Q: What is the target, and where on it does the binder sit?

A: It is a DUF4177 domain-containing protein from Hymenobacter, possibly just one domain of it. The binder, a nanobody, sits against a group of strands and their neighboring loops. All structures and binding effects here are computed, not measured.

Q: The target sequence is: MLPFSTCCRRALLGAALLLPLGALPAAAQGTFATTTFHQPPALEYLTLTFIESAKHEFAKMVLAPSFHATSETSLDAYDSFTEAGNSWAYQHNQERLAKQLDELATEGWEVFEVHAAPYLPASEAYSTRYLLRRPRR

The starting nanobody is: QVQLQESGGGLVQAGGSLRLSCAASGSTSIPVYMGWYRQAPGKLRELVAAIGEYGNTKYADSVKGRFTISRDNAKNTVYLQMNSLKAEDTAVYYCNAIILESDRFREYWGQGTQVTVSS

Predicted starting complex, target first:
Amino acid sequence: MLPFSTCCRRALLGAALLLPLGALPAAAQGTFATTTFHQPPALEYLTLTFIESAKHEFAKMVLAPSFHATSETSLDAYDSFTEAGNSWAYQHNQERLAKQLDELATEGWEVFEVHAAPYLPASEAYSTRYLLRRPRR
Amino acid sequence: QVQLQESGGGLVQAGGSLRLSCAASGSTSIPVYMGWYRQAPGKLRELVAAIGEYGNTKYADSVKGRFTISRDNAKNTVYLQMNSLKAEDTAVYYCNAIILESDRFREYWGQGTQVTVSS
């Protein structure tokens, strides 16, 4: 049955999806191709995978490649997704995500895609992948 | 070595349809992002449609409702179904993919395929 998953999932997905979409610059909408103007530098890419879970071993942020020698950061597991949107764990996990995105932005990384995975029953998890890019130096 | 090969371009009358294909060969993983871009003479290259690894799609406003992007991960292939074609759709269409190789992402582009819509 989906009554809890629907409520909590909508709150989590709605907030995460709306926030990253509203933060994207106009260039991330694909109206520019930086490689077509005057031999611009190639782009480099990074993913931030934000995994929210009721199971402690799956609750983490994963960076690929690593950033400042870090590839994984543990997150708080939720007791249940029914109450996740009002929990201290949810607020703390969102603050960790926002801090990580801010640190990436100070080094020129910009989010250009946000992909929400379907619910993963085996991990009891919702996963959101942020695809970031920046000009290669 | 990864290569992207486009096919399906050509000349078509306004109101007609074409289906573009782009096959990624030489990859050991599915792309996290595949997209179609286009460039008309004298214009900037622009995004037409993109699809993520989970089937998430997005479209340029000018093609919404007329074009459909899809992917077949077993074949590492992305498709662009283009219906109700207009003269303004005339352009070279480029396939783009972002693929994780070893521990870094690489971006690949196809050579481009010409689409010409006649009145």
């Amino acid at each position: 049955m989906l009554p809890f998953s629907t409520c909590c999932r909508r709150a989590l997905l709605g907030a995460a999806l709306l926030l990253p979409l509203g933060a994207l610059p106009a260039a991330a909408q694909g109206t520019f191709a930086t490689t077509t103007f005057h031999q611009p530098p190639a782009l480099e890419y990074l993913t931030l995978t934000f995994i929210e879970s009721a199971k402690h071993e799956f609750a983490k942020m994963v960076l690929a490649p690593s950033f400042h020698a870090t590839s994984e950061t543990s997150l708080d597991a939720y007791d249940s997704f029914t109450e996740a949107g009002n929990s201290w764990a949810y607020q703390h996990n969102q603050e960790r995500l926002a801090k990580q995105l801010d640190e990436l932005a100070t080094e020129g990384w910009e989010v250009f895609e946000v992909h929400a995975a379907p619910y993963l029953p085996a991990s009891e998890a919702y996963s959101t992948r942020y695809l970031l890019r920046r000009p290669r130096r | 070595q990864v290569q992207l090969q486009e096919s399906g371009g050509g000349l078509v009358q306004a109101g007609g349809s074409l289906r573009l294909s782009c096959a990624a060969s030489g990859s050991t993983s599915i792309p996290v992002y595949m997209g179609w871009y286009r460039q008309a003479p004298g214009k900037l290259r622009e995004l037409v449609a993109a699809i993520g690894e989970y089937g998430n799609t997005k479209y340029a406003d000018s093609v919404k409702g007329r074009f459909t992007i899809s992917r077949d991960n077993a074949k590492n292939t992305v498709y662009l179904q283009m219906n109700s074609l207009k003269a303004e759709d005339t352009a070279v269409y480029y396939c783009n993919a972002i693929i994780l190789e070893s521990d870094r992402f690489r971006e690949y582009w196809g050579q481009g395929t010409q689409v010409t819509v006649s009145s």

Numbering each chain sequentially, without an antibody scheme, what happens with the nanobody's Lys58→Gln?

A: It is a predicted loss. Lys58, in CDR2, forms a salt bridge with the target's Glu113, and the variant cannot be placed reliably. Glutamine is polar but neutral, so the missing charge is the likely cause.

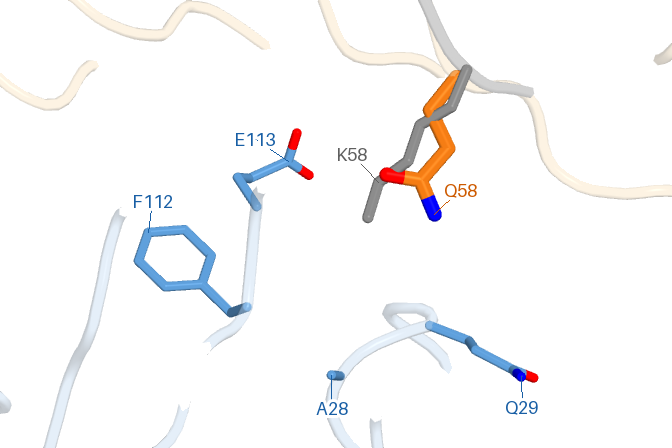
Lys58→Gln near the target's Phe112 and Glu113, with the old side chain gray, the new one orange and target residues blue. In every panel, a dashed line is a polar contact in that particular model; the text follows the consensus of the predictions, so the two can differ.

Q: What about Tyr33→Phe in CDR1?

A: The calculation disfavors it. Tyr33 rests against the target's Phe112 and Glu113. Phenylalanine keeps the ring and drops only the hydroxyl, yet the pose becomes uncertain. The hydroxyl may matter, though the contacts do not show how.

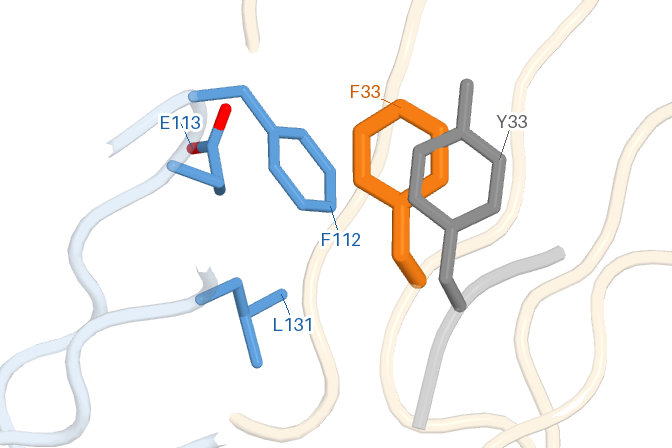
Tyr33→Phe beside the target's Phe112, Glu113 and Leu131.

Q: And Tyr54→Thr in CDR2?

A: That design is less likely to bind, by the model. Tyr54 lies along the target's His115, Ala116, Ala117 and Pro118. No dependable pose emerges with threonine, which is probably too small to cover that stretch.

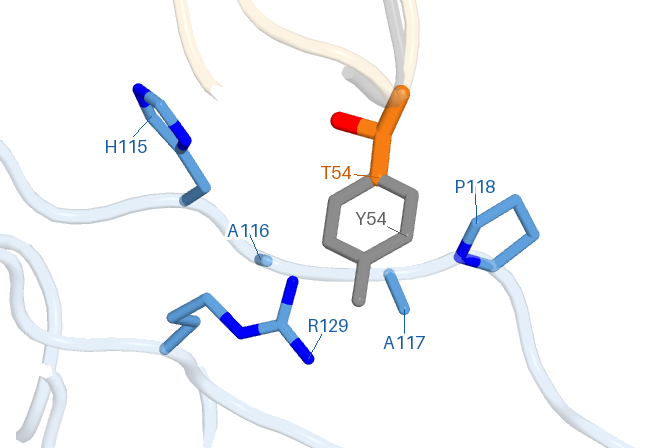
Tyr54→Thr with the target's His115 to Pro118 and Arg129.

Q: How does Asp103→Leu in CDR3 fare?

A: It also brings a predicted loss. Asp103 only grazes the target's Pro65, and with leucine the model cannot settle on a placement. So faint a contact does not explain the result.

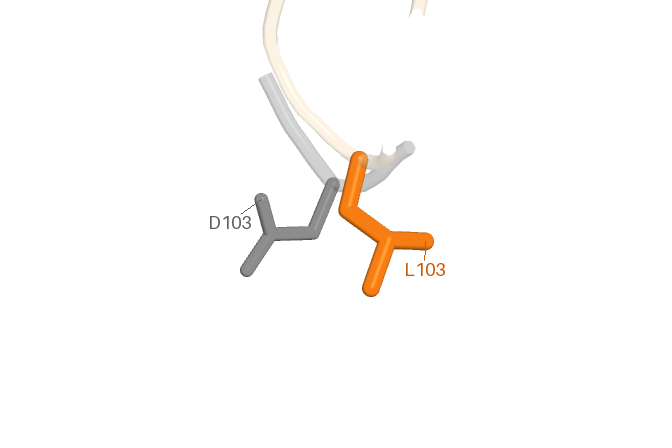
Asp103→Leu, with no target residue near enough to be drawn.

Q: What does Ile98→Lys do?

A: It is disfavored by the calculation. Ile98, in CDR3, nestles against the target's Tyr45 and Phe112, and the variant has no trustworthy pose. A charged amine is plausibly a poor substitute for a hydrophobic side chain beside these aromatic rings.

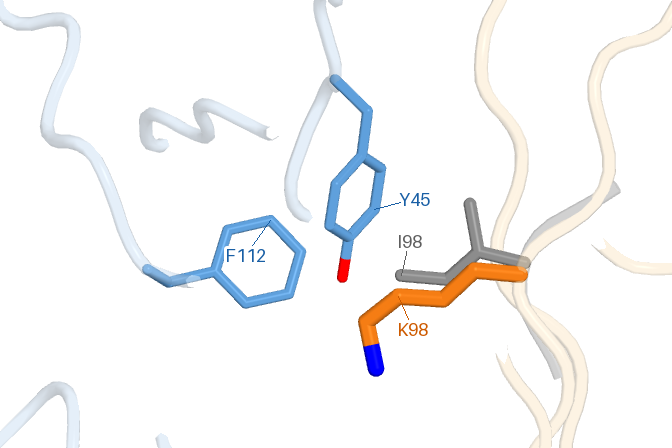
Ile98→Lys beside the target's Tyr45 and Phe112.

Q: And Asn56→Tyr in CDR2?

A: The model makes this one less likely to bind, so the starting sequence remains the best design so far. Asn56 leans on the target's His115, while the tyrosine variant's position is unresolved. The ring may be too bulky here.

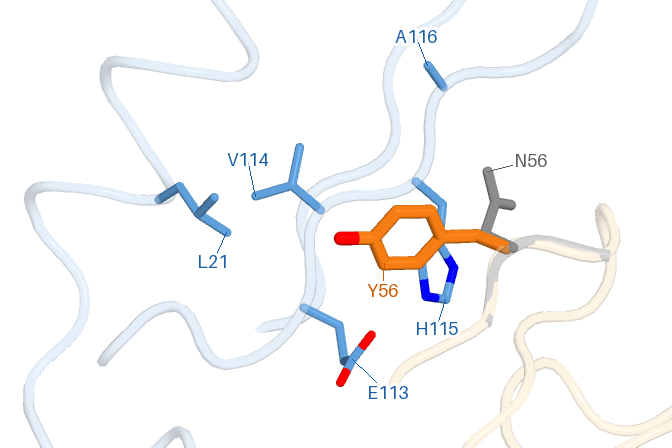
Asn56→Tyr near the target's Val114, His115 and Ala116.

Q: What comes of Phe105→Tyr in CDR3?

A: A large predicted gain, and the mutation is carried forward. Phe105 sits against the target's Tyr45, Thr47 and Ala64. Tyrosine keeps those contacts, reaches Leu46 and hydrogen-bonds to Thr47. The added hydroxyl appears to find a polar partner without costing the ring its fit.

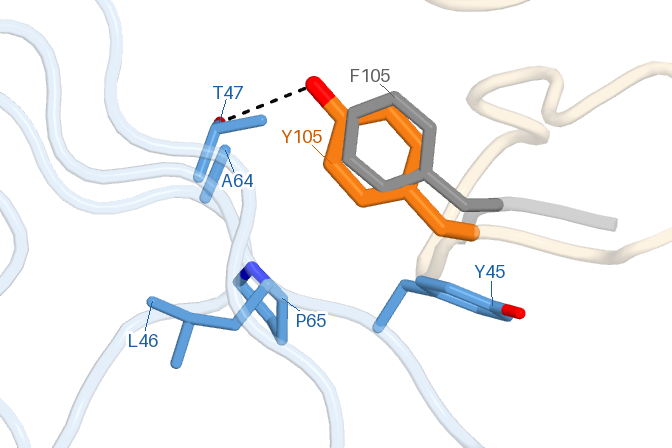
Phe105→Tyr among the target's Tyr45, Leu46, Thr47 and Ala64.

Q: On that design, what about Asn56→Ser?

A: The calculation disfavors it. In the best design so far, Asn56 both touches the target's His115 and hydrogen-bonds to the backbone of Ala116. Serine, probably too short, loses that bond and only brushes His115. The nanobody's Glu53 also gives up its hydrogen bond and packing with His115, settling against the target's Arg129.

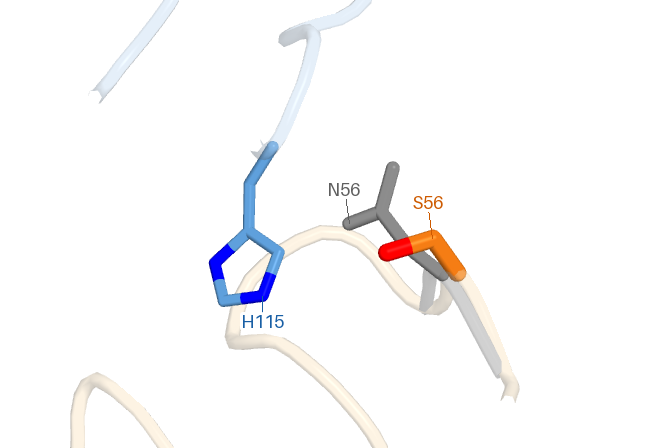
Asn56→Ser next to the target's His115.

Q: And Lys58→Asn?

A: This round gives a large predicted loss. The salt bridge to the target's Glu113 disappears, leaving asparagine in marginal contact with Glu113 and Leu24. The pose moves and the nanobody's Glu53 leaves His115. New contacts, from its Leu44 to the target's Phe37 and its Ile98 to Phe112, evidently do not compensate. As with glutamine, a neutral amide seems unable to replace the charge.

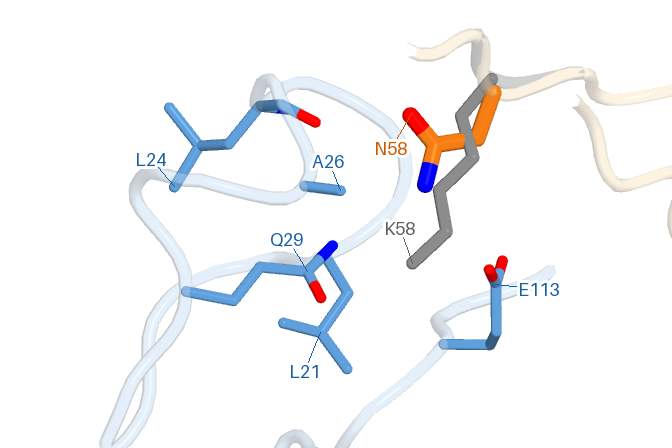
Lys58→Asn near the target's Leu21, Leu24, Ala26 and Gln29.

Q: How does Tyr105→His compare?

A: It is less likely to bind, by the model. Histidine keeps the contacts with the target's Tyr45, Leu46 and Thr47, including the Thr47 hydrogen bond, but trades packing against Ala64 for a bond to its backbone. The binder shifts, and its Glu53 no longer rests on His115. Hydrogen bonding alone seems insufficient, and tyrosine's larger ring probably contributes too.

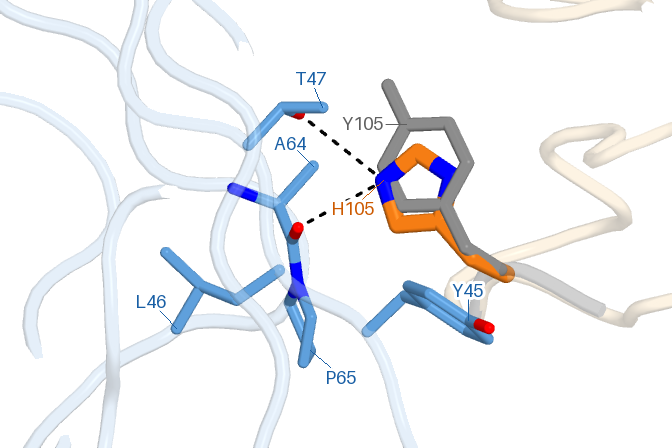
Tyr105→His among the target's Tyr45, Leu46, Thr47 and Ala64.

Q: What happens with Glu107→Lys in CDR3?

A: It is strongly disfavored by the calculation. Glu107 lies against the target's Tyr45 and hydrogen-bonds to it, whereas the variant cannot be positioned with confidence. Lysine reverses the charge and cannot accept a hydrogen bond, and either difference could be responsible.

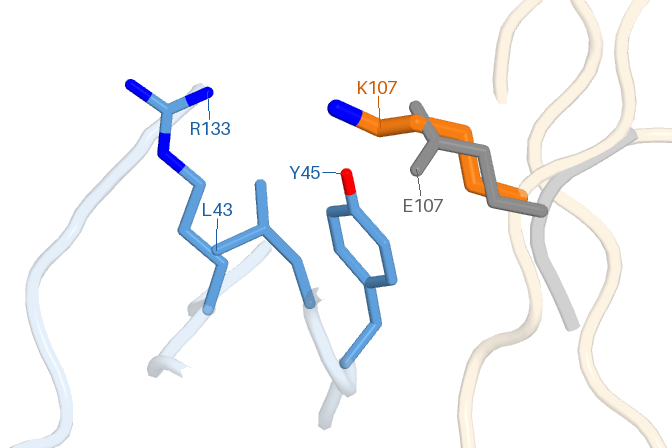
Glu107→Lys near the target's Leu43, Tyr45 and Arg133.

Q: And Tyr54→Asp?

A: The predicted loss is large. Tyr54 now covers the target's His115, Ala116 and Ala117, and aspartate leaves the pose undetermined. Like threonine, it removes the broad ring, and it may also put a charge where packing is needed.

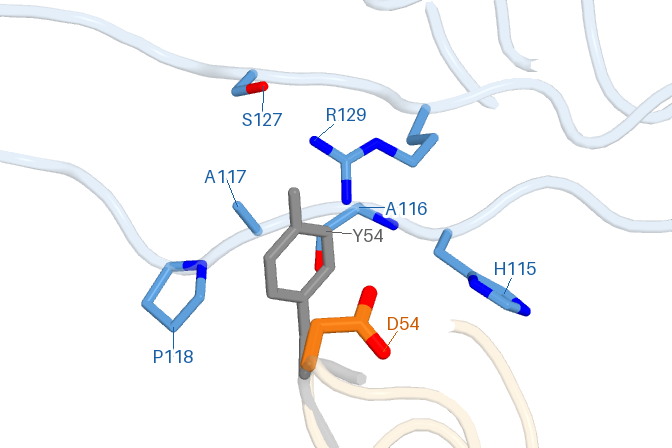
Tyr54→Asp with the target's His115 to Pro118, Ser127 and Arg129.

Q: What about Val32→Ile in CDR1?

A: The calculation disfavors it. Both side chains touch the target's Leu131, so the extra carbon finds no new partner, while the nanobody's Tyr105 loses contact with Leu46. The added bulk may disturb the fit, though the contacts say little more.

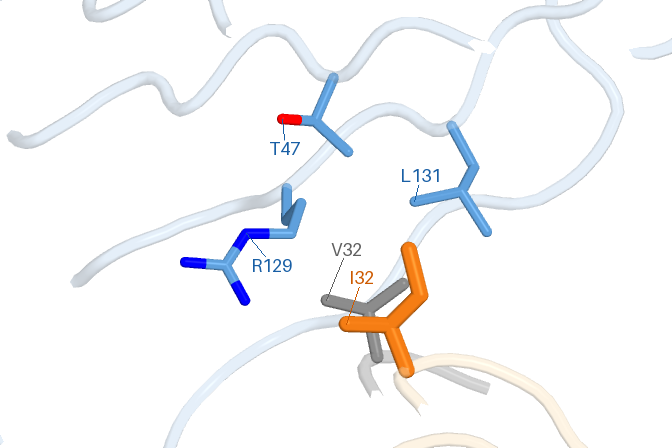
Val32→Ile near the target's Thr47, Arg129 and Leu131.

Q: How does Asn56→Ile fare?

A: It is much less likely to bind, by the model, and yields no reliable pose. Isoleucine's side chain cannot reproduce asparagine's hydrogen bond to the backbone of the target's Ala116. Taken with tyrosine and serine, this suggests the position needs both asparagine's size and its polarity.

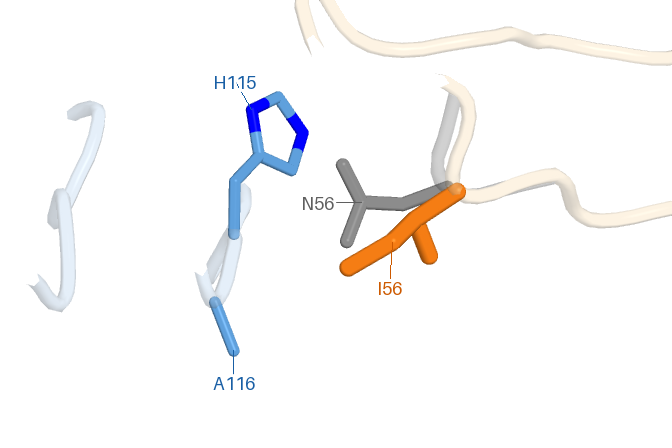
Asn56→Ile beside the target's His115 and Ala116.

Q: And Tyr54→Trp?

A: The calculation favors it, making this the best design so far. Tryptophan keeps the contacts with the target's His115, Ala116 and Ala117 and extends to Ser127 and Arg129. As the pose adjusts, the nanobody's Val32 reaches Arg129 and its Tyr33 reaches Leu131, although Glu53 loses its hydrogen bond and packing with His115. Given the results with threonine and aspartate, broad aromatic coverage seems to be what this patch rewards.

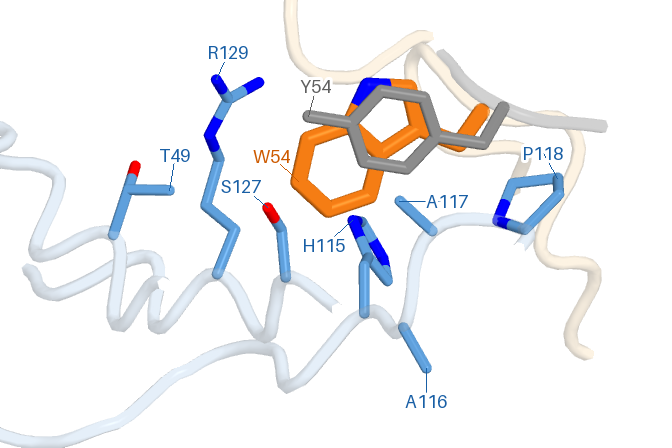
Tyr54→Trp with the target's His115, Ala116, Ala117, Ser127 and Arg129.

Q: What does Lys58→Gln do in this background?

A: It is again a predicted loss, so lysine stays. This time there is a pose, but a displaced one, with glutamine only skimming the target's Glu113. The salt bridge appears to matter even with the other positions improved.

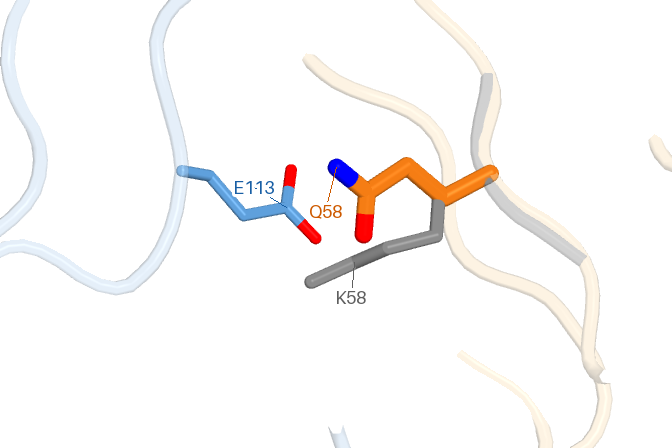
Lys58→Gln beside the target's Glu113.

Q: Which design is best overall?

A: The one combining Phe105→Tyr and Tyr54→Trp. It is a large predicted gain over the start, and its interface is modelled with confidence. Its sequence is: QVQLQESGGGLVQAGGSLRLSCAASGSTSIPVYMGWYRQAPGKLRELVAAIGEWGNTKYADSVKGRFTISRDNAKNTVYLQMNSLKAEDTAVYYCNAIILESDRYREYWGQGTQVTVSS

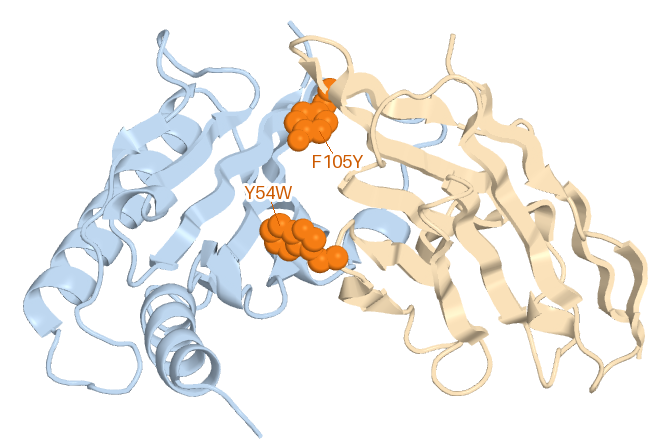
The final complex, with the target pale blue, the nanobody pale orange and the Trp54 and Tyr105 side chains as orange spheres.

Q: What does this target want from a binder?

A: The predictions favor aromatic side chains on two patches. At binder position 105, tyrosine combines ring packing against the target's Tyr45, Leu46 and Ala64 with a hydrogen bond to Thr47. At position 54, tryptophan spans the target's His115 to Ala117 and reaches Ser127 and Arg129.

Around these, they favor specific polar pairings: the binder's Lys58 with the target's Glu113, Asn56 with the Ala116 backbone, and Glu107 with Tyr45. The binder's Val32, Tyr33 and Ile98 supply further packing. Its Glu53 keeps a salt bridge to the target's Arg129, and its Arg104 sits near the like-charged Arg136, but neither is tested by mutation.

The predictions argue against neutral amides at 58, small side chains at 54, lysine at 98 or 107, and leucine at 103. They also disfavor tyrosine, serine or isoleucine at 56 and histidine at 105. Even modest changes, such as removing the hydroxyl at 33 or adding a carbon at 32, are expected to weaken binding.